Student: What is the starting design, and how does it sit?

Tutor: It is a nanobody against the calcium/calmodulin-dependent protein kinase II association-domain protein of a Rhodospirillaceae bacterium.

Target: MKAVEFAANWVGVVNKKSVTQILGLYSESATLLPTFSAVPAKGHNQIETYFRKLLSRDAVAVELDDGSVSVDDISANIRATYGTYTFLYSEQGVQKSFPARFTFVLDTDKLAPIIHHHSSLIPPSP

Starting nanobody: QVQLVESGGGLVQAEGSLRLSCLVSGDVDDYNSLGWYRQAPGKQREFVARIFWTDVTFYADSVRGRFTISKDNSKKTLYLQMGSLQPEDTAVYYCRLRYLRAYWGQGTQVTVSS

The two are predicted to dock like this:
């Protein structure tokens, strides 16, 4: 899979709501700075805990912003893939959306290529 | 390749109903979302409704409670059931499939008369 396609793949895997398949994208020692927690998640146990909580919401999904993805070639096997996506969920029947910026650091030599993932809400306009 | 063809548009009186269809052809074994968007004259294309692989749905505030998005996997068809139509719903309606990239239909006109 090309690095430029990885974010769309990640979004599709998250939207299928299988925590096992999501963890299959993260290396065992990966670090996640997640959108909806102030605390980094390090390794599969903490990343699993975060996603189980995220996916416990009634209706949660992620949509990748068309045309937002860029890729930097850091080394022969390391890519930085970044862009924007929007988290969508409902709360007591009220739909909410949360635009976010992401960076994936990918080791393309690994079956589970995410070694670092940063995701943060887009700040309000200055 | 993936192709999308909308149908079911037309002229309808205010408070009326209409059902749009979007036939998806090509190899579509996997996708992130299917959706409906609309564009009124002189306006930007806007989101209407979206359905995810898991049947989770989301709607624009302006149509919530009046429109229902659904899909039929056996017919490879996306639907939009539109009820309680108002003149401000007049637009060209587009279906969209999001896979690794987005694919768009050519659109179908909906006109709501007062």
């Amino acid at each position: 899979m090309k690095a430029v396609e990885f974010a769309a793949n990640w979004v599709g895997v998250v939207n299928k709501k299988s925590v096992t398949q999501i963890l299959g994208l993260y290396s065992e020692s990966a670090t996640l700075l997640p959108t909806f927690s102030a605390v980094p998640a390090k390794g599969h146990n903490q990343i699993e805990t975060y996603f189980r909580k995220l996916l416990s919401r009634d209706a949660v999904a992620v949509e990748l912003d068309d045309g937002s993805v860029s890729v930097d070639d850091i080394s022969a096997n390391i890519r930085a893939t970044y862009g924007t996506y929007t988290f969508l969920y409902s709360e007591q029947g009220v739909q909410k959306s949360f635009p976010a910026r992401f960076t994936f650091v990918l080791d393309t030599d690994k079956l589970a290529p995410i070694i670092h993932h940063h995701s943060s809400l887009i700040p309000p306009s200055p | 390749q993936v192709q999308l063809v909308e149908s079911g548009g037309g002229l309808v009186q205010a408070e009326g109903s209409l059902r749009l269809s979007c036939l998806v052809s090509g190899d579509v074994d996997d996708y992130n979302s299917l959706g409906w968007y609309r564009q009124a004259p002189g306006k930007q294309r806007e989101f209407v409704a979206r359905i995810f692989w898991t049947d989770v749905t989301f709607y624009a505030d302006s149509v919530r409670g009046r429109f229902t998005i659904s899909k039929d996997n056996s017919k490879k068809t996306l639907y939009l059931q539109m009820g309680s139509l108002q003149p401000e719903d007049t637009a060209v309606y587009y279906c969209r499939l999001r896979y690794l990239r987005a694919y768009w239909g050519q659109g179908t006109q909906v006109t709501v008369s007062s």

All structures and outcomes here are computed, with no experiment behind them. Numbering is sequential along each chain, not an antibody scheme. CDR1 meets the target helix bearing Gly12 and Lys16, CDR2 reaches across strands bearing Ala61, Glu63, Leu88 and Gln95, and CDR3 lies against Ala8, Glu63 and Asp66. Each variant is compared with the template, the best design so far.

Student: What does Arg50Tyr/Thr54Ser do? Binder Arg50 forms a salt bridge with target Glu63, while Thr54 only grazes target Asn15, Lys16 and Lys17.

Tutor: Predicted affinity is far lower, and no reliable pose emerges. Tyrosine cannot replace the positive charge, a plausible cause.

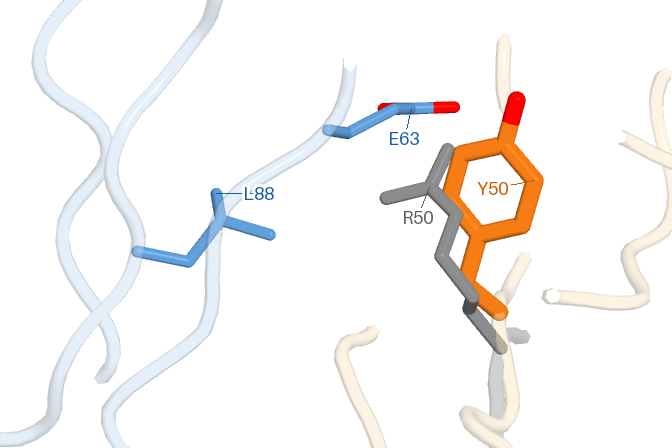
Arg50Tyr near target Glu63 and Leu88, with the old side chain gray, the new one orange and target residues blue. Throughout, dashed lines are the polar contacts of just the one model drawn; the text counts only contacts that most of the models share.

Student: And Phe52Arg/Arg96Gln? Phe52 rests on the target's Asn15, Ala61 and Leu88; Arg96 pairs with its Glu63 and Asp66.

Tutor: Computed binding goes down sharply, leaving the pose uncertain. Losing either the aromatic packing or the charge pairing could explain it.

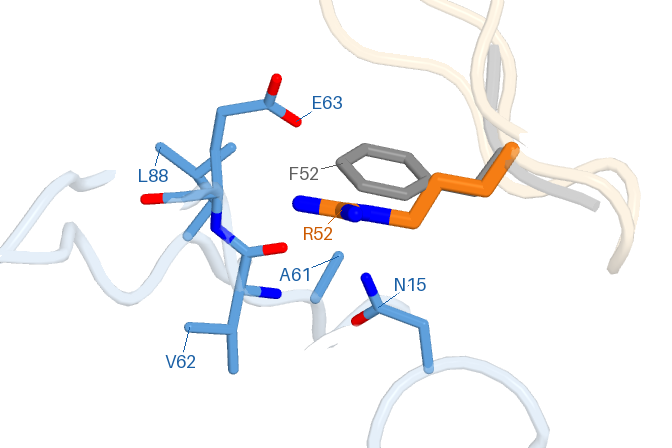
Phe52Arg, laid onto the template's pose, near target Asn15, Ala61 and Leu88.

Student: Phe52His/Leu100Phe changes that ring too, along with the leucine against target Ala8.

Tutor: It is predicted to be strongly deleterious, with no dependable placement. Histidine may cover the patch poorly, or phenylalanine may crowd the helix.

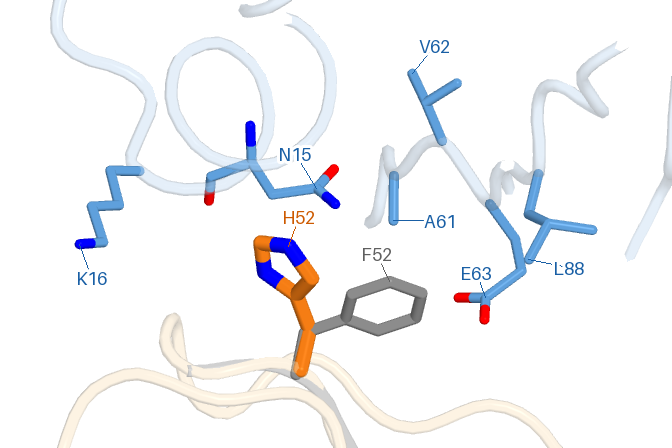
Phe52His, laid onto the template's pose, near target Asn15, Ala61 and Leu88.

Student: What about Ser33Met/Phe52Trp? Besides the ring, it replaces a serine hydrogen-bonded to target Glu63.

Tutor: Predicted affinity decreases greatly. The pose is unresolved, so crowding by two larger side chains is only a guess.

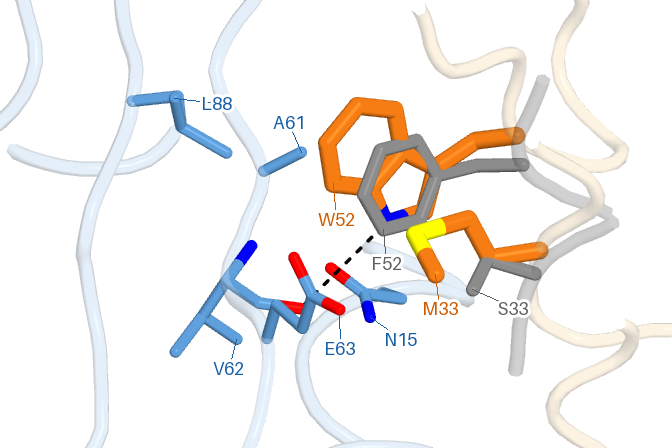
Ser33Met/Phe52Trp near target Asn15, Ala61, Glu63 and Leu88.

Student: In Arg98Tyr/Ala102Val, the arginine lies on target Leu64 and pairs with Asp66, which the alanine brushes.

Tutor: This variant is far inferior by the computed score and cannot be placed confidently. Removing the charge opposite Asp66 may be responsible.

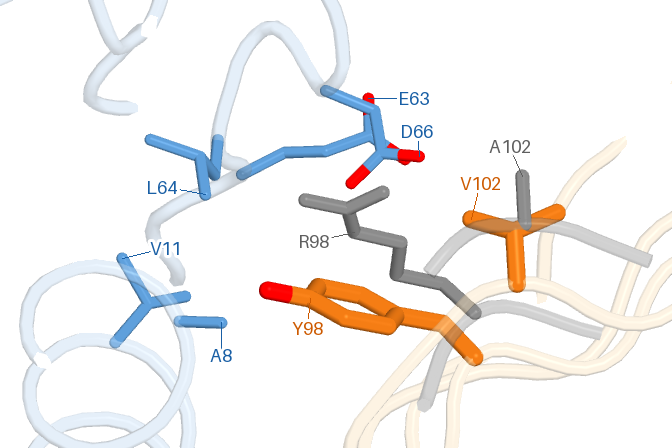
Arg98Tyr/Ala102Val near target Leu64 and Asp66.

Student: How about Val56Ile/Tyr59Trp? Val56 touches target Ala59, and Tyr59's backbone hydrogen-bonds to target Gln95.

Tutor: Predicted affinity is higher, so this becomes the template. Ile56 still touches Ala59, Trp59 keeps the bond and also lies against Gln95, and binder Phe58 reaches target Ser90. Extra packing probably helps, though neither substitution is isolated.

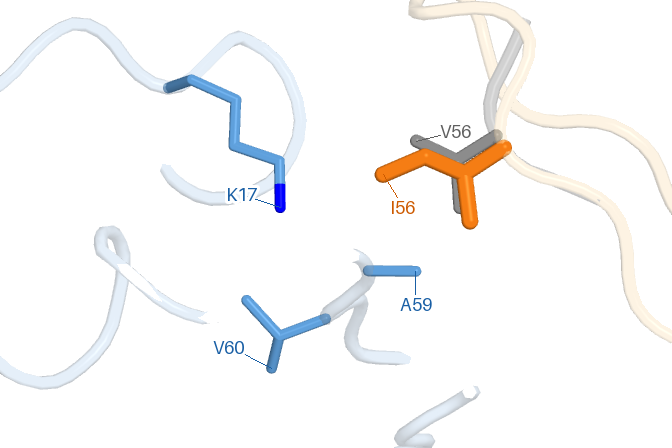
Val56Ile near target Lys17, Ala59 and Val60.

Student: Then Asn32Gln/Ser33Asp? In this template Asn32 sits on target Gly12 and hydrogen-bonds to Asn15, while Ser33 bonds to Glu63.

Tutor: Computed binding goes down steeply, without a credible pose. Glutamine may be too long, or Asp33 may repel Glu63.

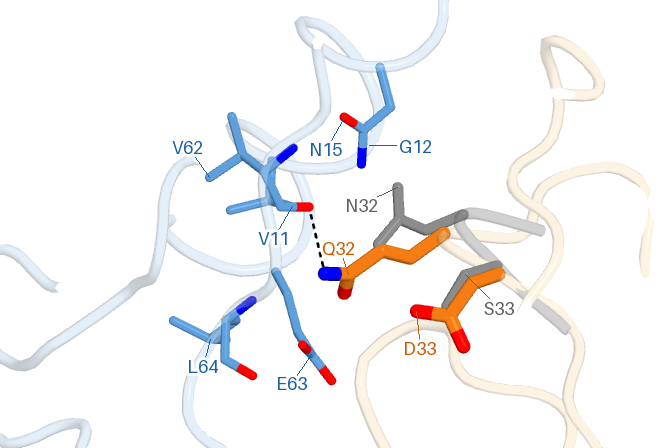
Asn32Gln/Ser33Asp near target Gly12, Asn15 and Glu63.

Student: Asn32Thr/Ala102Lys alters the same asparagine and the alanine skimming target Asp66.

Tutor: Predicted affinity is much lower. Lys102 gains a salt bridge with Asp66, but Thr32 touches target Gly12 and Asn15 without the hydrogen bond. Binder Ser33 also loses its bond to Glu63. These losses may outweigh the new charge pair.

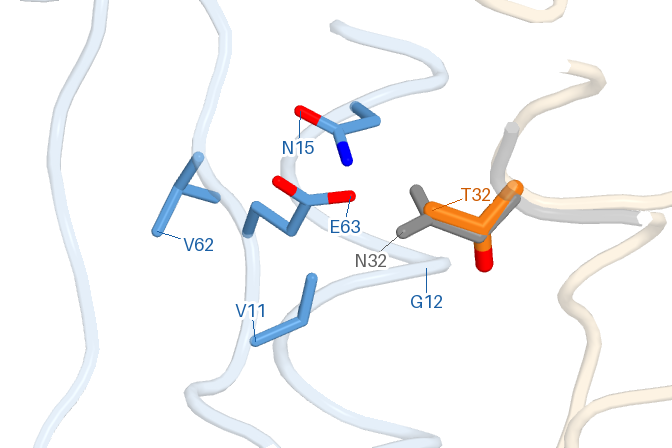
Asn32Thr near target Gly12, Asn15 and Glu63.

Student: And Phe52Asn/Ala102Asp, replacing the ring on target Asn15, Ala61 and Leu88 and that same alanine?

Tutor: The pair is predicted to be highly deleterious, and no pose is trustworthy. Asparagine offers little hydrophobic surface, and Asp102 could repel target Asp66.

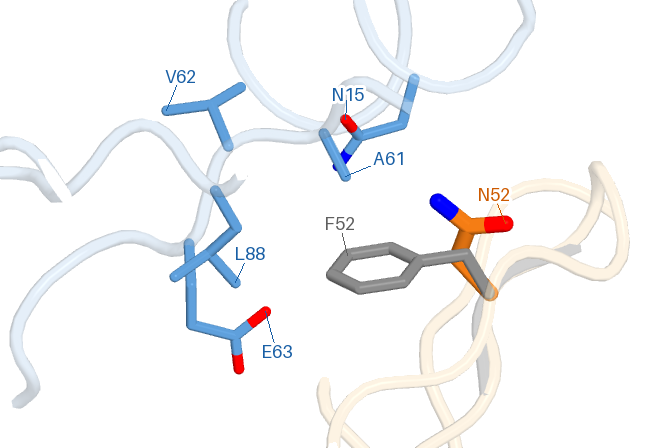
Phe52Asn, laid onto the template's pose, near target Asn15, Ala61 and Leu88.

Student: What of Asp30Glu/Leu100Gly? Asp30 pairs with target Lys16, and Leu100 covers target Ala8 and Asn9.

Tutor: Predicted affinity decreases. Glu30 finds no steady partner, Gly100 hardly reaches Ala8, and binder Asn32 and Trp53 lose packing on the helix. Binder Arg98 gains bonds to Glu63 and Leu64, apparently too little to compensate.

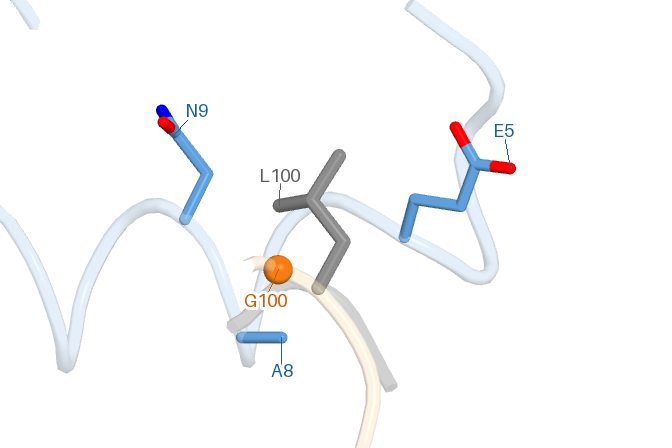
Leu100Gly near target Glu5, Ala8 and Asn9.

Student: In Tyr31Asp/Ile56Leu, the tyrosine grazes target Lys16 and the isoleucine rests on target Ala59.

Tutor: By the computed score it is greatly inferior. Asp31 pairs with Lys16 and Leu56 adds target Val60, but binder Asp30 loses its salt bridge and Asn32 its hold on Gly12 and Asn15. The new acid may displace useful contacts.

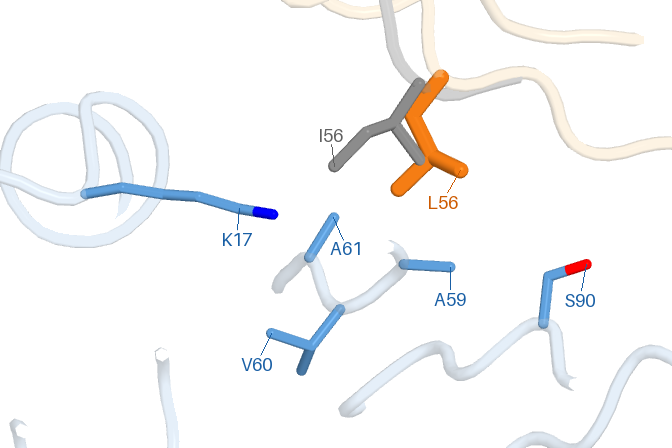
Ile56Leu near target Ala59 and Val60.

Student: How does Trp53Arg/Trp59Tyr fare? Trp53 lies against target Lys16; Trp59 packs against and bonds to target Gln95.

Tutor: Computed binding goes down. Arg53 puts positive charge beside Lys16, Tyr59 scarcely meets Gln95, and binder Phe58 loses target Tyr89 and Ser90. Repulsion and thinner packing could both contribute, despite other binder residues bonding to Gln95.

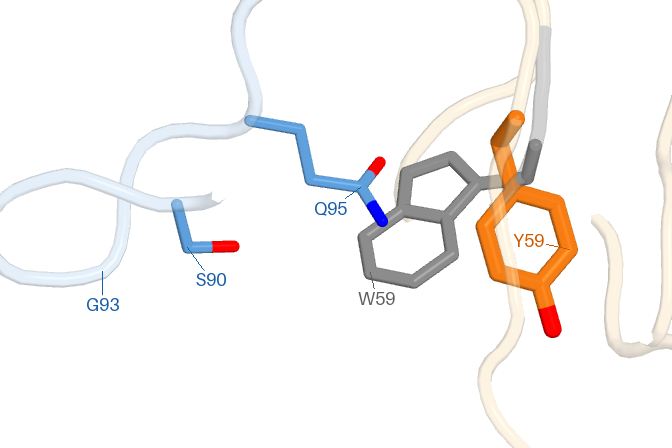
Trp59Tyr near target Ser90, Gly93 and Gln95.

Student: And Asn32Ile/Arg98Lys? The asparagine contacts target Gly12 and Asn15, and the arginine pairs with target Asp66.

Tutor: Predicted affinity is far lower. Lys98 keeps the salt bridge, while Ile32 packs against target Val11 and Gly12 but cannot hydrogen-bond to Asn15. As with threonine, that missing bond is a suspect.

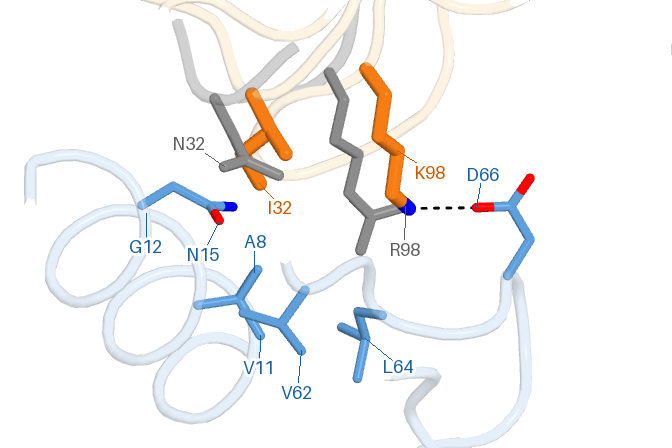
Asn32Ile/Arg98Lys near target Val11, Gly12, Asn15 and Asp66.

Student: What about Phe52Tyr/Thr54Ser? The ring covers target Asn15, Ala61 and Leu88, and the threonine brushes Asn15 and Lys17.

Tutor: Predicted affinity increases, and both substitutions enter the template. Tyr52 stays on Asn15 and Ala61, gives up Leu88 and hydrogen-bonds to target Glu63, which binder Ser33 releases. Ser54 remains peripheral, so the tyrosine hydroxyl is the likelier, though unproven, cause.

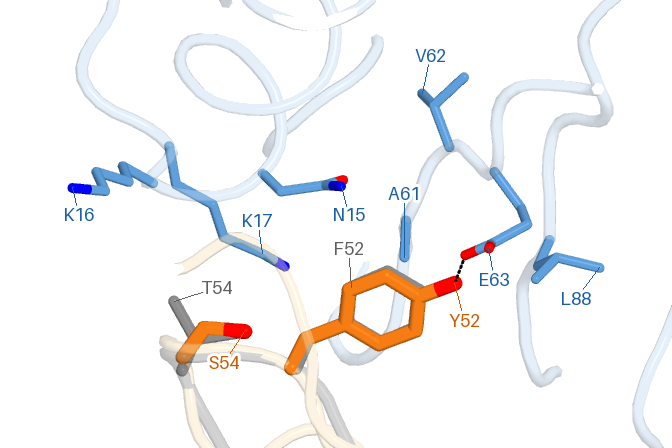
Phe52Tyr/Thr54Ser near target Asn15, Lys17, Ala61 and Glu63.

Student: Arg96Tyr/Leu100Val replaces a partner of target Glu63 and Asp66, plus the leucine on Ala8 and Asn9.

Tutor: Computed binding goes down heavily. Tyr96 makes no lasting contact, and Val100 touches target Glu5 instead. The lost salt bridges probably matter, as they may have with Gln96.

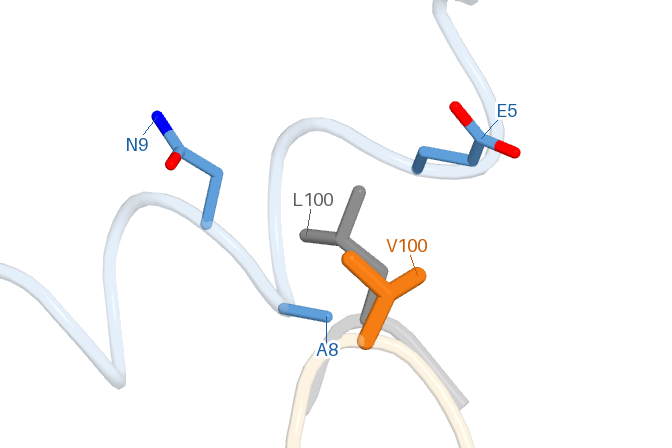
Leu100Val near target Glu5, Ala8 and Asn9.

Student: And Ile56Arg/Trp59Gln, at the residues resting on target Ala59 and Gln95?

Tutor: That is predicted to be severely deleterious, with no convincing pose. Both positions trade hydrophobic bulk for flexible polar chains, which may pack poorly.

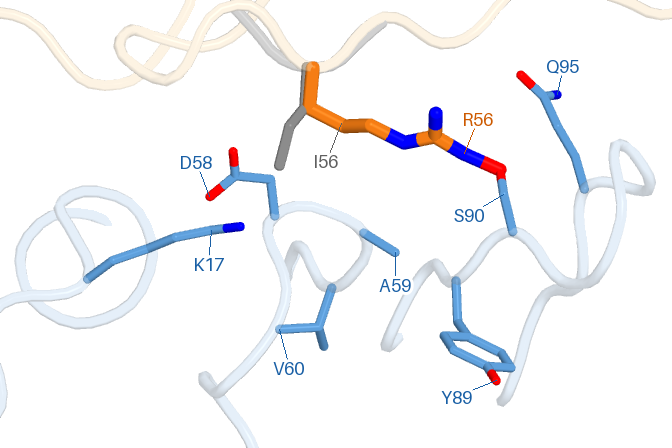
Ile56Arg near target Lys17, Asp58 and Ala59.

Student: What does Arg50Asn/Ile56Leu do to the salt bridge with target Glu63 and the packing on Ala59?

Tutor: Predicted affinity decreases sharply. Asn50 hardly reaches Glu63, while Leu56 touches Ala59 and Val60. As with Tyr50, lost charge is plausible, but Leu56 has fared poorly before too.

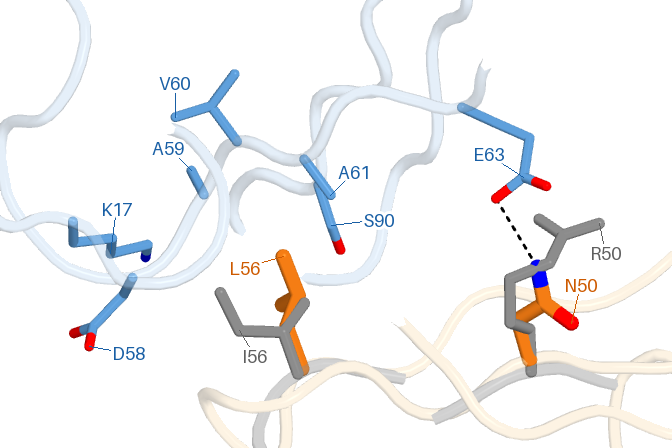
Arg50Asn/Ile56Leu near target Ala59, Val60 and Glu63.

Student: Consider Asp30Asn/Tyr52Trp. Asp30 pairs with target Lys16; Tyr52 covers Asn15 and Ala61 and bonds to Glu63.

Tutor: The computed score makes it far inferior. Trp52 keeps those contacts and adds target Leu88 and Val62's backbone, so its own contacts don't explain the drop. Asn30 only hydrogen-bonds to Lys16, binder Phe58 loses Tyr89, and Trp59 loses its bond to Gln95, any of which could matter.

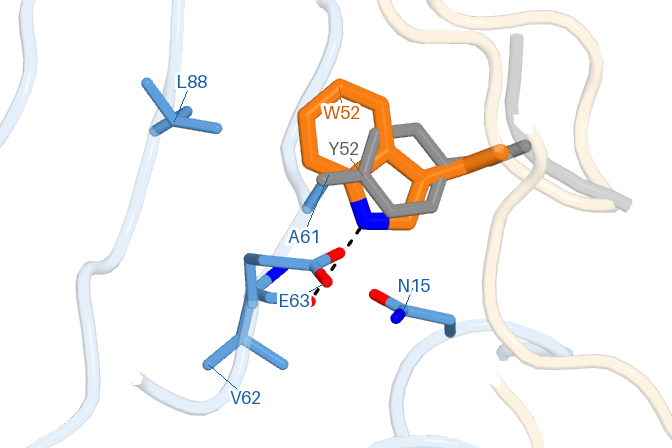
Tyr52Trp near target Asn15, Val62, Glu63 and Leu88.

Student: And Asn32Asp/Phe58Trp? Asn32 contacts target Gly12 and Asn15, while Phe58 lies on target Ala61, Leu88, Tyr89 and Gln95.

Tutor: Computed binding goes up, making this the template. Asp32 preserves both contacts, although its charge sits near target Glu63. Trp58 exchanges Ala61 for Lys96 and keeps the rest. The broader ring may suit these strands, but the credit cannot be divided.

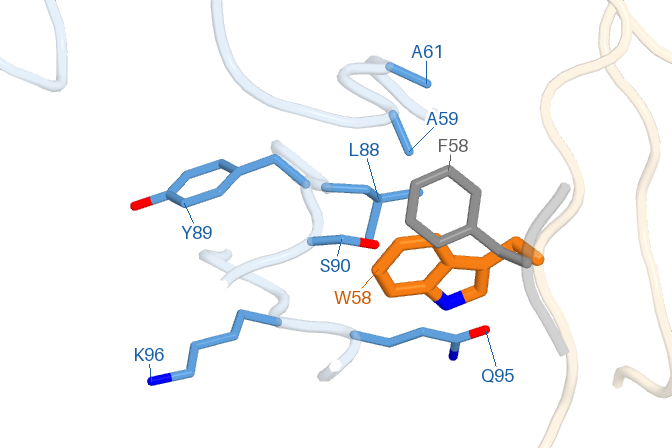
Phe58Trp near target Leu88, Tyr89, Gln95 and Lys96.

Student: Which design is best overall?

Tutor: That one, carrying Asn32Asp/Phe52Tyr/Thr54Ser/Val56Ile/Phe58Trp/Tyr59Trp. Its modelled interface is confident, and its predicted affinity is far higher than the starting design's.

Final nanobody: QVQLVESGGGLVQAEGSLRLSCLVSGDVDDYDSLGWYRQAPGKQREFVARIYWSDITWWADSVRGRFTISKDNSKKTLYLQMGSLQPEDTAVYYCRLRYLRAYWGQGTQVTVSS

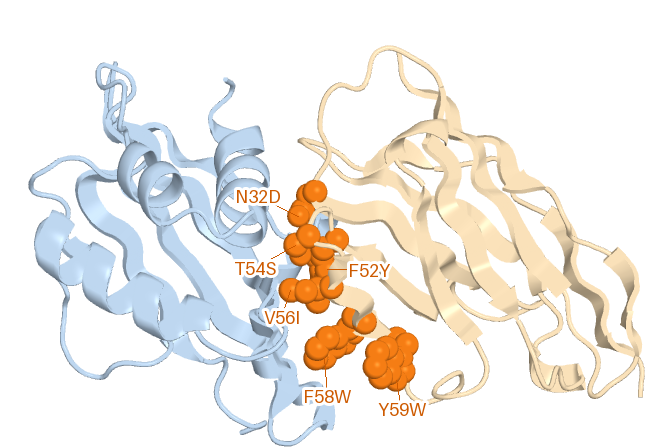
The whole final complex, with the target pale blue, the binder pale orange and side chains that differ from the start as orange spheres.

Student: So what does this target want from a binder?

Tutor: With substitutions always paired, each preference is an inference. The predictions favor arginines at binder positions 50, 96 and 98, facing the target's acidic Glu63 and Asp66. Along the target helix, they favor Asp30 and Trp53 at Lys16, asparagine or aspartate at 32 to hydrogen-bond with Asn15, and leucine at 100. On the strands, they favor Tyr52 bonding to Glu63, Ile56 on Ala59, and tryptophans at 58 and 59 around Gln95.

They disfavor neutralizing those charges, placing positive charge beside Lys16, putting anything tried other than phenylalanine or tyrosine at 52, and gaining new contacts at the expense of established ones.